# Mutating a minibinder against the toxin Doc

The starting design is an 81-residue minibinder that rests two helices against its target, the toxin Doc. Nothing here is measured: structures and binding effects alike are computational predictions.

Target sequence: MKEPRWITPAVIHAMHEELLARFGGLSGVRDEGMLASALGSPKKSFAYKGSSLYEQAADYAVGIVKNHPFVDGNKRTGFMAAYVFLLANGKNFSTTEEAVVLQTLSLAAGEISGAEYALWLEDSCE

Starting binder: SALEEFLKKVDRILKYVAGHNPDGKIDDMDVVTLKSLLEVFYGGYDPETVKKAMDSISEVKGMTPDEALKKLIEILDKYFN

This is the structural model for those sequences.
């Protein structure tokens, strides 16, 4: 299986800054170690578990949405990381804004698991 | 090439916008998506050039997919060709 294009530190920081500029919130990284872990987790999942692109995308979302590496914008940044990862790796994500909000809030609240988030991502791709 | 790969992803995004955004126009989340993809495919280029291209992509907010595609081709040609 070909290794996917990963979200790099440069990409995640640019994404976070742009989301704050458009949607508001305080800048800054709250926990550099958690951010590094969030970017590393999908790579580990690929290498050691043979995870799918959807599971890897969900790993990005979990690492950012639940662990709050940023001061603000963790929910939007976590979803956007998963979304851009899927697009960059050839998937066509298509769903409503309402579904994005509900699923990501449910992940943040612990109401759905990362595995359930991955299934939702997969169901939303063609 | 990086240009061809980027434009393929952009075309997919723009087709999605045409079918799913309520007004059929580029919104803020779409702009963030486009800028993020530029960084994925062009992040290894000259940082000043990439920044100028990123700033120019902001101009597509509120455009239709056809208008946005034309503008994005112009931006990429200006900065990366």
């Amino acid at each position: 299986m070909k290794e996917p294009r990963w979200i790099t530190p440069a990409v995640i920081h640019a994404m976070h800054e742009e989301l704050l500029a458009r949607f508001g919130g305080l800048s800054g990284v709250r926990d550099e170690g958690m951010l590094a872990s969030a970017l590393g987790s999908p790579k580990k999942s690929f290498a050691y578990k043979g995870s799918s692109l959807y599971e890897q995308a969900a790993d990005y979302a979990v690492g950012i949405v639940k662990n709050h590496p940023f001061v603000d914008g963790n929910k939007r940044t976590g979803f956007m990381a998963a979304y851009v990862f899927l697009l960059a790796n050839g998937k066509n994500f298509s769903t409503t804004e309402e579904a994005v909000v509900l699923q990501t809030l449910s992940l943040a609240a612990g109401e759905i698991s990362g595995a359930e988030y991955a299934l939702w991502l997969e169901d939303s791709c063609e | 090439s990086a240009l061809e790969e980027f434009l393929k992803k952009v075309d997919r995004i723009l087709k999605y916008v045409a079918g799913h955004n309520p007004d059929g126009k580029i919104d803020d989340m779409d702009v963030v998506t486009l800028k993020s993809l530029l960084e994925v495919f062009y992040g290894g280029y000259d940082p000043e050039t990439v920044k100028k291209a990123m700033d120019s992509i902001s101009e597509v907010k509120g455009m239709t997919p056809d208008e946005a595609l034309k503008k994005l081709i112009e931006i990429l040609d200006k900065y990366f060709n």

Binder helix 2 lies across Doc's helices, with nonpolar contacts flanked by salt bridges to target E18 and R22. Helix 1 follows the target from L87 into the adjoining loop. Each step mutates the running best, initially this design, and is compared with it.

## Step 1: E5W

Q: Binder E5, in helix 1, has no steady contact with Doc. What does tryptophan do here?

A: It is predicted to impair binding and is dropped. W5 finds no lasting partner either. Binder L37 and F41 gain packing on target L87 and A88, so the contacts don't explain the loss.

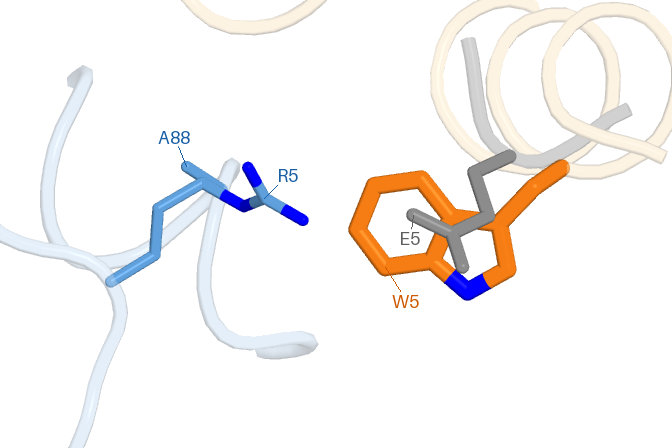
E5W near target R5 and A88, with the old side chain gray, the new one orange and target residues blue. Here and below, any dashes link polar atoms that lie close in one sampled model; the discussion ignores those that don't recur across predictions.

## Step 2: V31R and S36I

Q: In helix 2, binder V31 rests on target R22, and binder S36 on target V84. What if both grow?

A: Predicted binding is greatly reduced, and neither mutation is kept. The binder can no longer be placed reliably. Arginine may repel target R22, or isoleucine may crowd the interface.

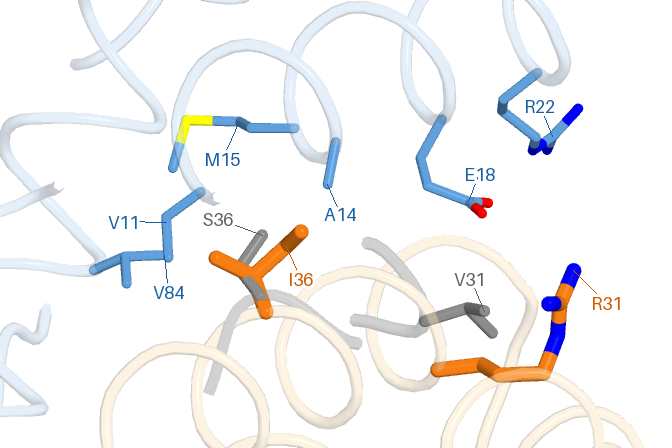
S36I and V31R with target V11, M15, E18, R22 and V84.

## Step 3: T33I

Q: Binder T33, in helix 2, lies against target Y83. How does isoleucine compare?

A: It is expected to hurt badly, so threonine stays. I33 touches target M80 as well as Y83, but the site may not tolerate the added bulk or the missing hydroxyl.

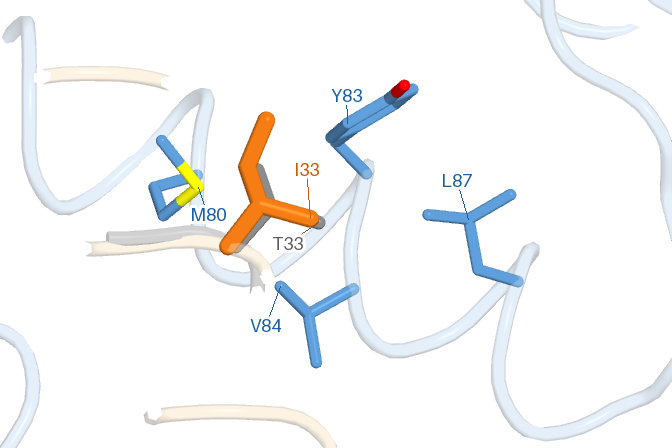
T33I with target M80, Y83, V84 and L87.

## Step 4: Y16F and F41H

Q: Binder Y16, in helix 1, touches target S94 and hydrogen-bonds to the target's T95 backbone. Binder F41, in helix 2, rests on target R5. What happens when both rings change?

A: The pair is predicted to be strongly deleterious and is discarded. No dependable binding arrangement emerges, leaving no contacts to explain why.

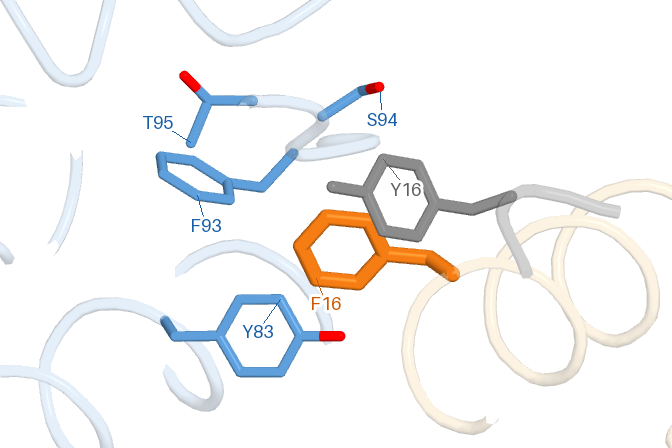
Y16F with target Y83, F93, S94 and T95.

## Step 5: K9D

Q: Binder K9, in helix 1, leans on target A88. What does reversing its charge do?

A: It is predicted to improve binding greatly, and K9D joins the running best. D9 touches target L87, while binder L37 and F41 gain the same packing as in step 1. Since that packing accompanied a loss there, charge is a likelier cause, perhaps through reduced repulsion from target R5.

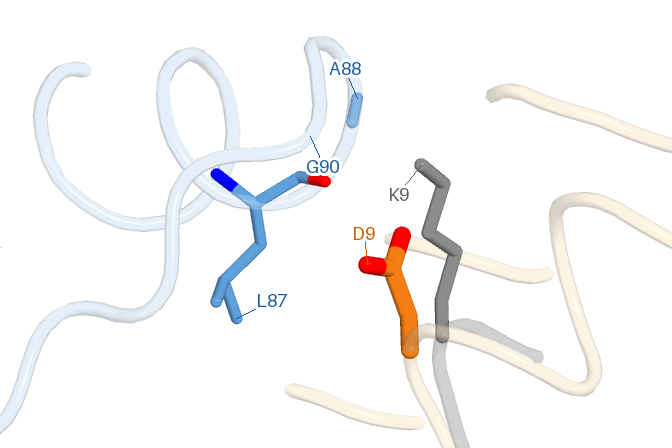
K9D with target L87, A88 and G90.

## Step 6: V31E

Q: Binder V31 sits against the positively charged target R22. How does glutamate fare there?

A: The variant is predicted to bind far more weakly, so valine stays. E31 forms a salt bridge with target R22 but approaches the negative target E18, and binder S58 loses its hydrogen bond to that arginine. These costs probably outweigh the new bridge.

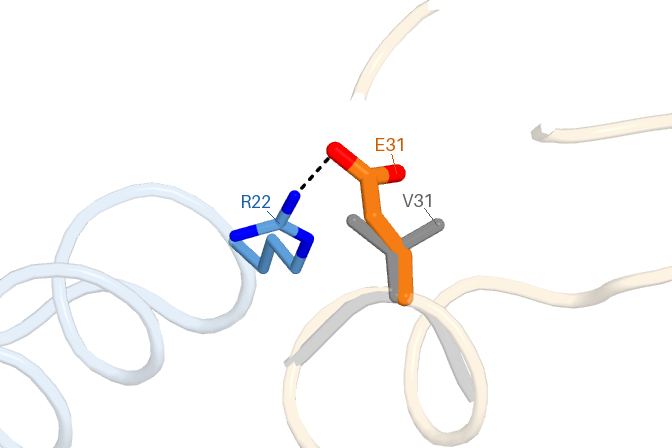
V31E beside target R22.

## Step 7: K35A and L37F

Q: In helix 2, binder K35 forms a salt bridge with target E18 near R22, and binder L37 nestles against target V84, L87 and A88. What if one shrinks and the other grows?

A: Predicted binding is sharply reduced, and both mutations are dropped. A35 has no steady partner, and F37 retains only target A88. The lost bridge and a poorer nonpolar fit may both contribute.

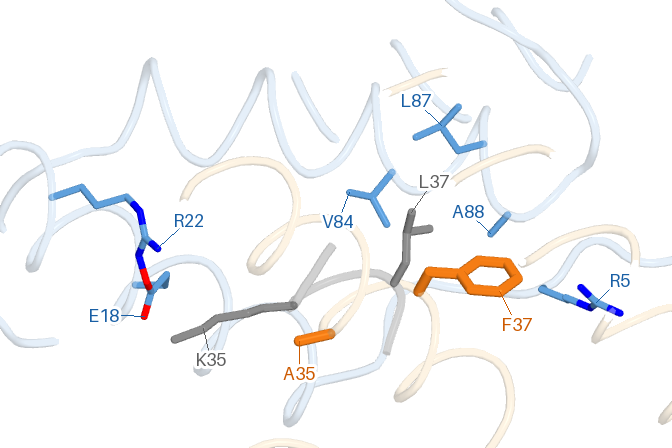
L37F and K35A with target E18, R22, V84, L87 and A88.

## Step 8: T33I and G43E

Q: Binder T33 touches target Y83, while G43, in a binder loop, has no regular partner. What does changing both do?

A: It is predicted to impair binding severely, so neither change stays. I33 still meets target Y83, and E43 reaches target T8. Given step 3, T33I could be enough to explain this.

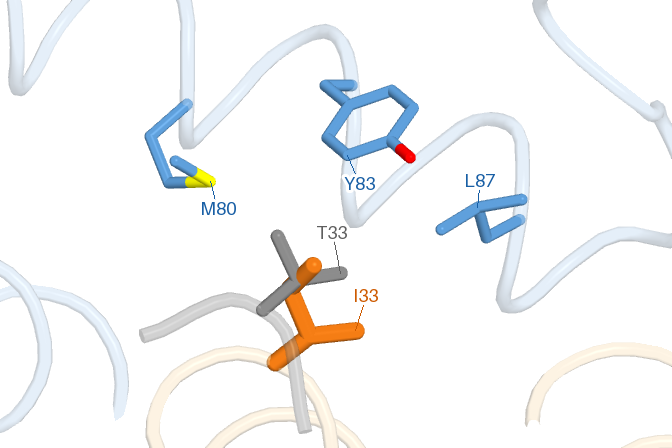
T33I with target M80, Y83 and L87.

## Step 9: L3R and D27N

Q: Binder L3, in helix 1, makes no steady contact, and binder loop residue D27 lies near target E97. How do arginine and asparagine compare?

A: Together they are expected to help, and both enter the running best. R3 has no lasting partner, while N27 just grazes target E97. Relieving repulsion between two acids is a plausible reason, though L3R could contribute.

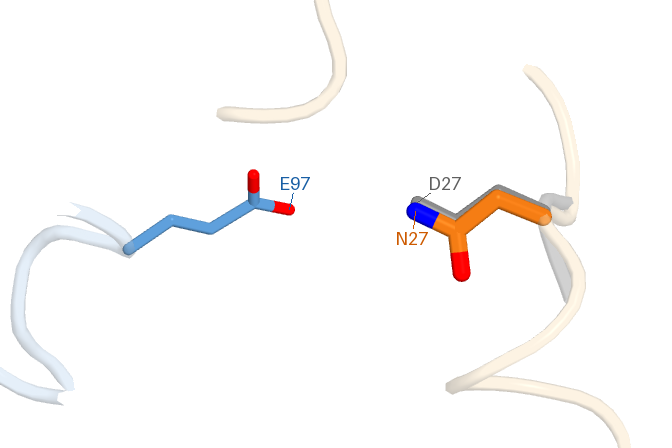
D27N beside target E97.

## Step 10: E5Y and S36Y

Q: Binder E5 now forms a salt bridge with target R5, and binder S36 meets target V84. What if both become tyrosine?

A: This is predicted to be highly deleterious and is set aside. The binder's placement becomes uncertain. As in step 2, crowding at position 36 is a suspect, but removing the acid at position 5 may matter too.

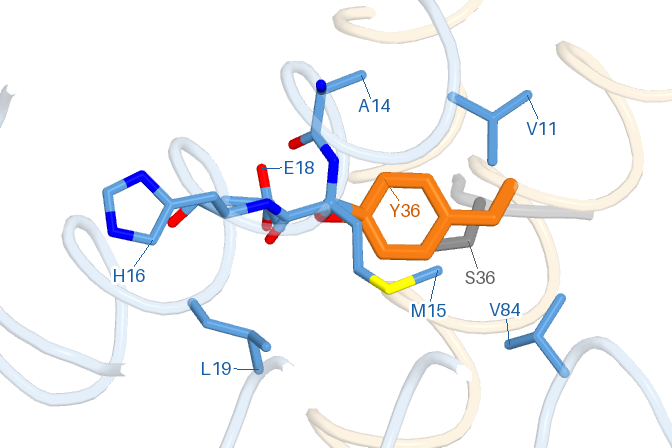
S36Y with target V11, A14, M15, E18 and V84.

## Step 11: F41D

Q: Binder F41 lies against target R5 and A88. What does aspartate do in its place?

A: Predicted binding is essentially unchanged, and phenylalanine stays. D41 forms a salt bridge with target R5, which may offset the ring's lost packing.

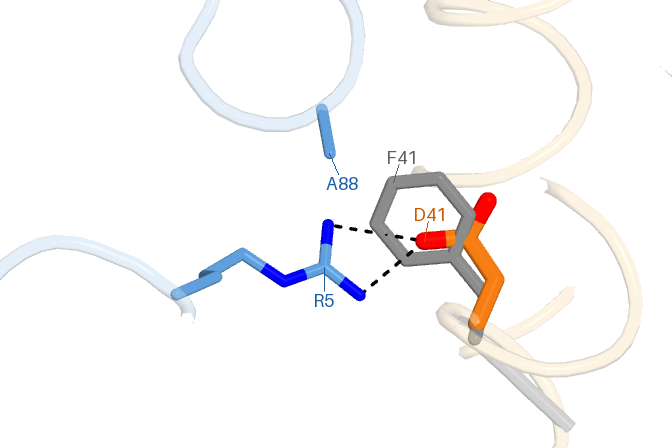
F41D with target R5 and A88.

## Step 12: K35R and F41I

Q: Binder K35 pairs with target E18, and binder F41 touches target R5 and A88. What about another positive residue and another nonpolar one?

A: The pair is predicted to be about neutral and is not adopted. R35 keeps the salt bridge. I41 touches target A88 and uses its backbone to hydrogen-bond to target R5. Both roles appear to be preserved.

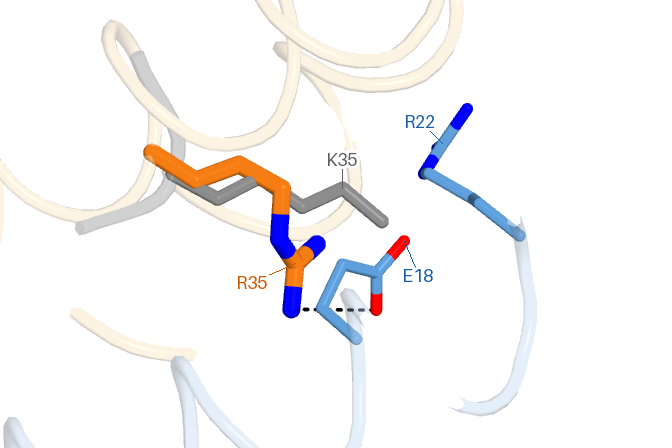
K35R with target E18 and R22.

## Step 13: Y16S and G19K

Q: In helix 1, binder Y16 contacts target S94 and T95, while binder G19 has no steady partner. What do serine and lysine bring?

A: The variant is predicted to bind more tightly and becomes the running best. K19 forms a salt bridge with target E126, and binder S16 and H20 both hydrogen-bond to target S94. The gain could come from the bridge, a better fit against the loop, or both.

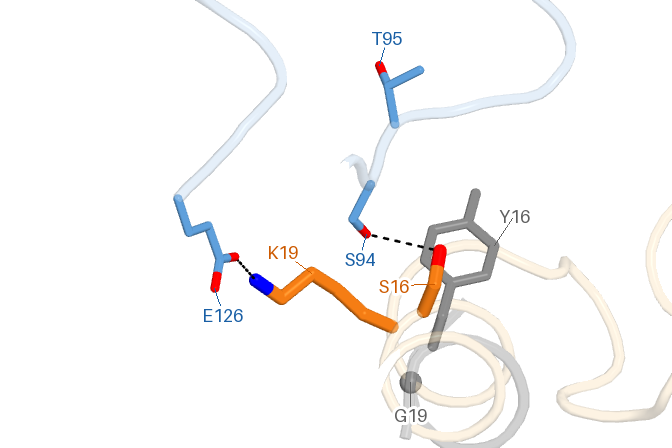
Y16S and G19K with target S94, T95 and E126.

## Step 14: D28K and F41V

Q: Binder D28, in helix 2, pairs with target R22 and touches target F23. Binder F41 rests on target R5. What follows from a charge reversal and a smaller side chain?

A: They are expected to hurt greatly, and neither is kept. K28 hydrogen-bonds to the backbone of target R22 but loses the salt bridge, while V41 hardly reaches target R5. Since position 41 tolerates other changes, the reversal seems the likelier cause.

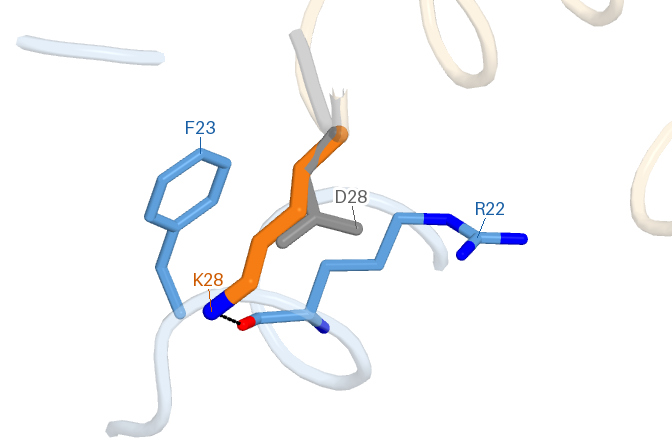
D28K with target R22 and F23.

## Step 15: I13V

Q: Binder I13, in helix 1, presses on target L87. Does removing one carbon matter?

A: Predicted binding stays about the same, and isoleucine is retained. V13 only brushes target Y83 and L87, suggesting that close packing here is not essential.

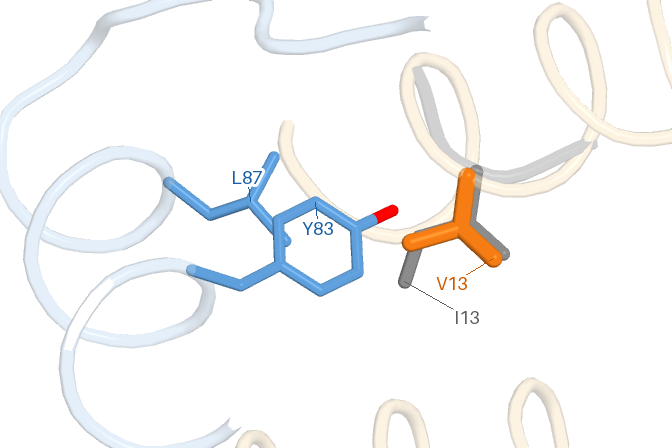
I13V with target Y83 and L87.

## Step 16: D9Q and H20N

Q: Binder D9 touches target L87. Binder H20 lies along target S94, T95 and T96, hydrogen-bonding to the first. How do two amides compare?

A: They are predicted to impair binding and are dropped. Q9 adds a hydrogen bond to the target backbone at L87, and N20 adds one at T95 but loses target T96. The extra bonds may not repay the lost charge and ring packing.

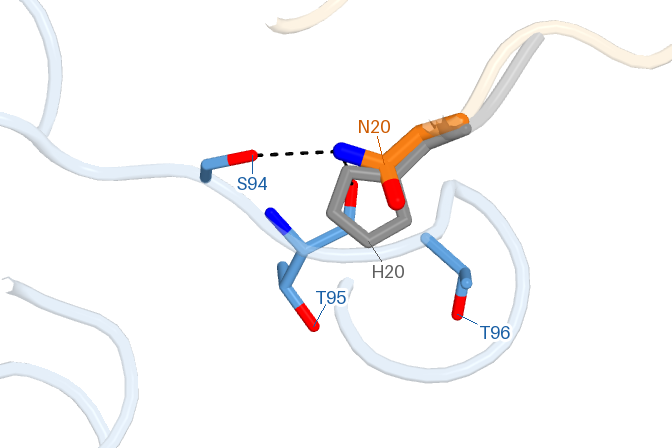
H20N with target S94, T95 and T96.

## Step 17: V31Q and V32L

Q: Binder V31 meets target R22, and its neighbor V32 sits among target M15, E18, L19 and M80. What if both lengthen?

A: Predicted binding is much reduced, so both valines stay. Q31 scarcely meets target R22, L32 loses target M15, and both hydrogen bonds to target S94 vanish. The longer side chains may shift the whole binder.

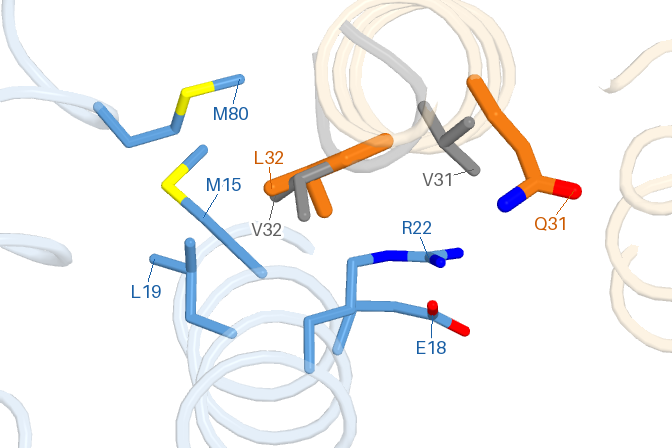
V32L and V31Q with target M15, E18, L19, R22 and M80.

## Step 18: H20S and V31D

Q: Binder H20 lines the target's S94–T96 loop, and binder V31 touches target R22. How do serine and aspartate fare?

A: The variant is predicted to bind far more weakly and is discarded. S20 loses hold of the loop. D31 bridges to target R22 but sits near target E18, echoing step 6. Either change could be responsible.

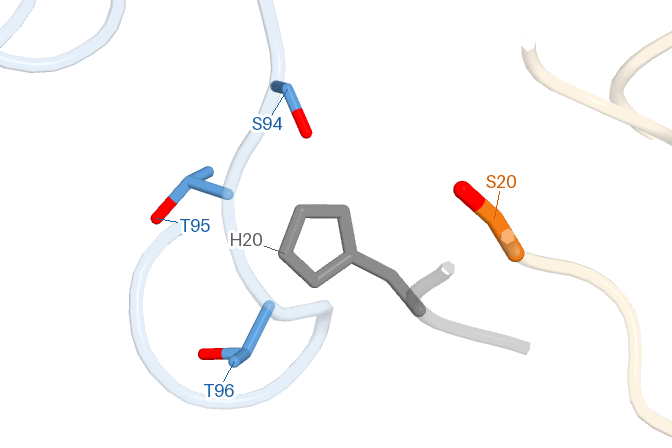
H20S with target S94, T95 and T96.

## Step 19: D9L and I13Y

Q: Binder D9 and I13 both contact target L87. What do larger side chains do?

A: They are predicted to be strongly deleterious, and neither is kept. L9 moves to target A88, Y13 stays on target L87, and binder R12 loses its packing on target L87 and G90. Lost charge or added bulk may unsettle helix 1.

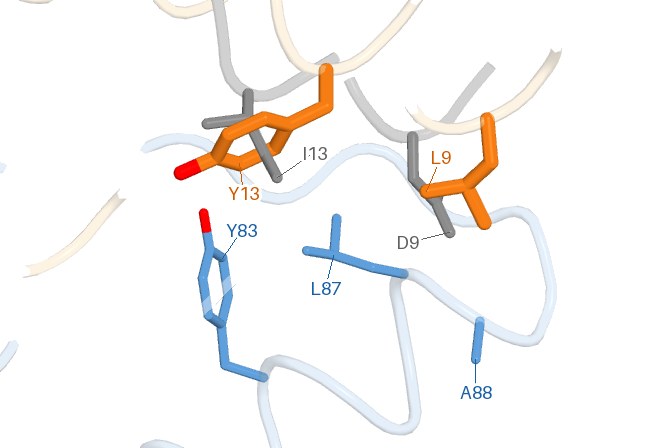
D9L and I13Y with target Y83, L87 and A88.

## The overall best: L3R, K9D, Y16S, G19K and D27N

The best design combines steps 5, 9 and 13. It is predicted to bind far more tightly than the start, with a confidently modelled interface.

Final binder: SAREEFLKDVDRILKSVAKHNPDGKINDMDVVTLKSLLEVFYGGYDPETVKKAMDSISEVKGMTPDEALKKLIEILDKYFN

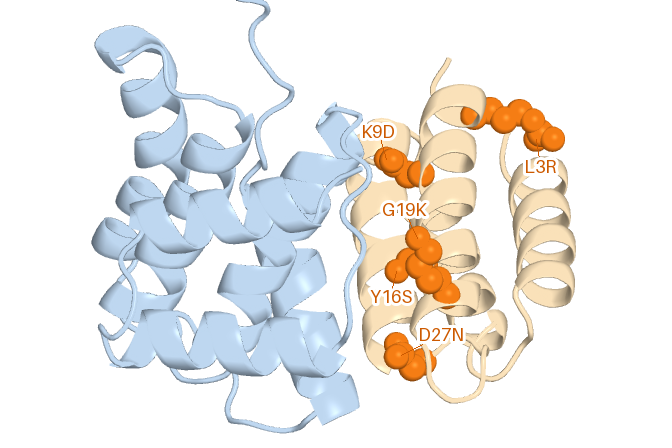
The final complex, with Doc pale blue, the binder pale orange and side chains that differ from the start as orange spheres.

## What Doc wants from a binder

Along binder helix 2, the predictions favor keeping the central side chains as they are. M29 and V32 cover the nonpolar patch around target L19 and M80, while the compact V31, T33 and S36 meet target R22, Y83 and V84. Beside them, the favored charges are negative at binder position 28, facing target R22, and positive at 35, facing target E18.

Along helix 1, the predictions most clearly favor aspartate at position 9. They also favor keeping H20, with serine at 16 and lysine at 19, to engage target S94 and E126. In the following binder loop, a neutral residue at 27 appears to suit target E97. The evidence for positions 16, 19, 20 and 27 comes only from paired mutations. Binder positions 13 and 41 allow some variation.

The predictions argue against isoleucine at binder position 33 and acids at 31, where pairing with target R22 also means approaching target E18. Less directly, they warn against extra bulk at 32, 36 and 37, and against giving up the salt bridges at 28 and 35.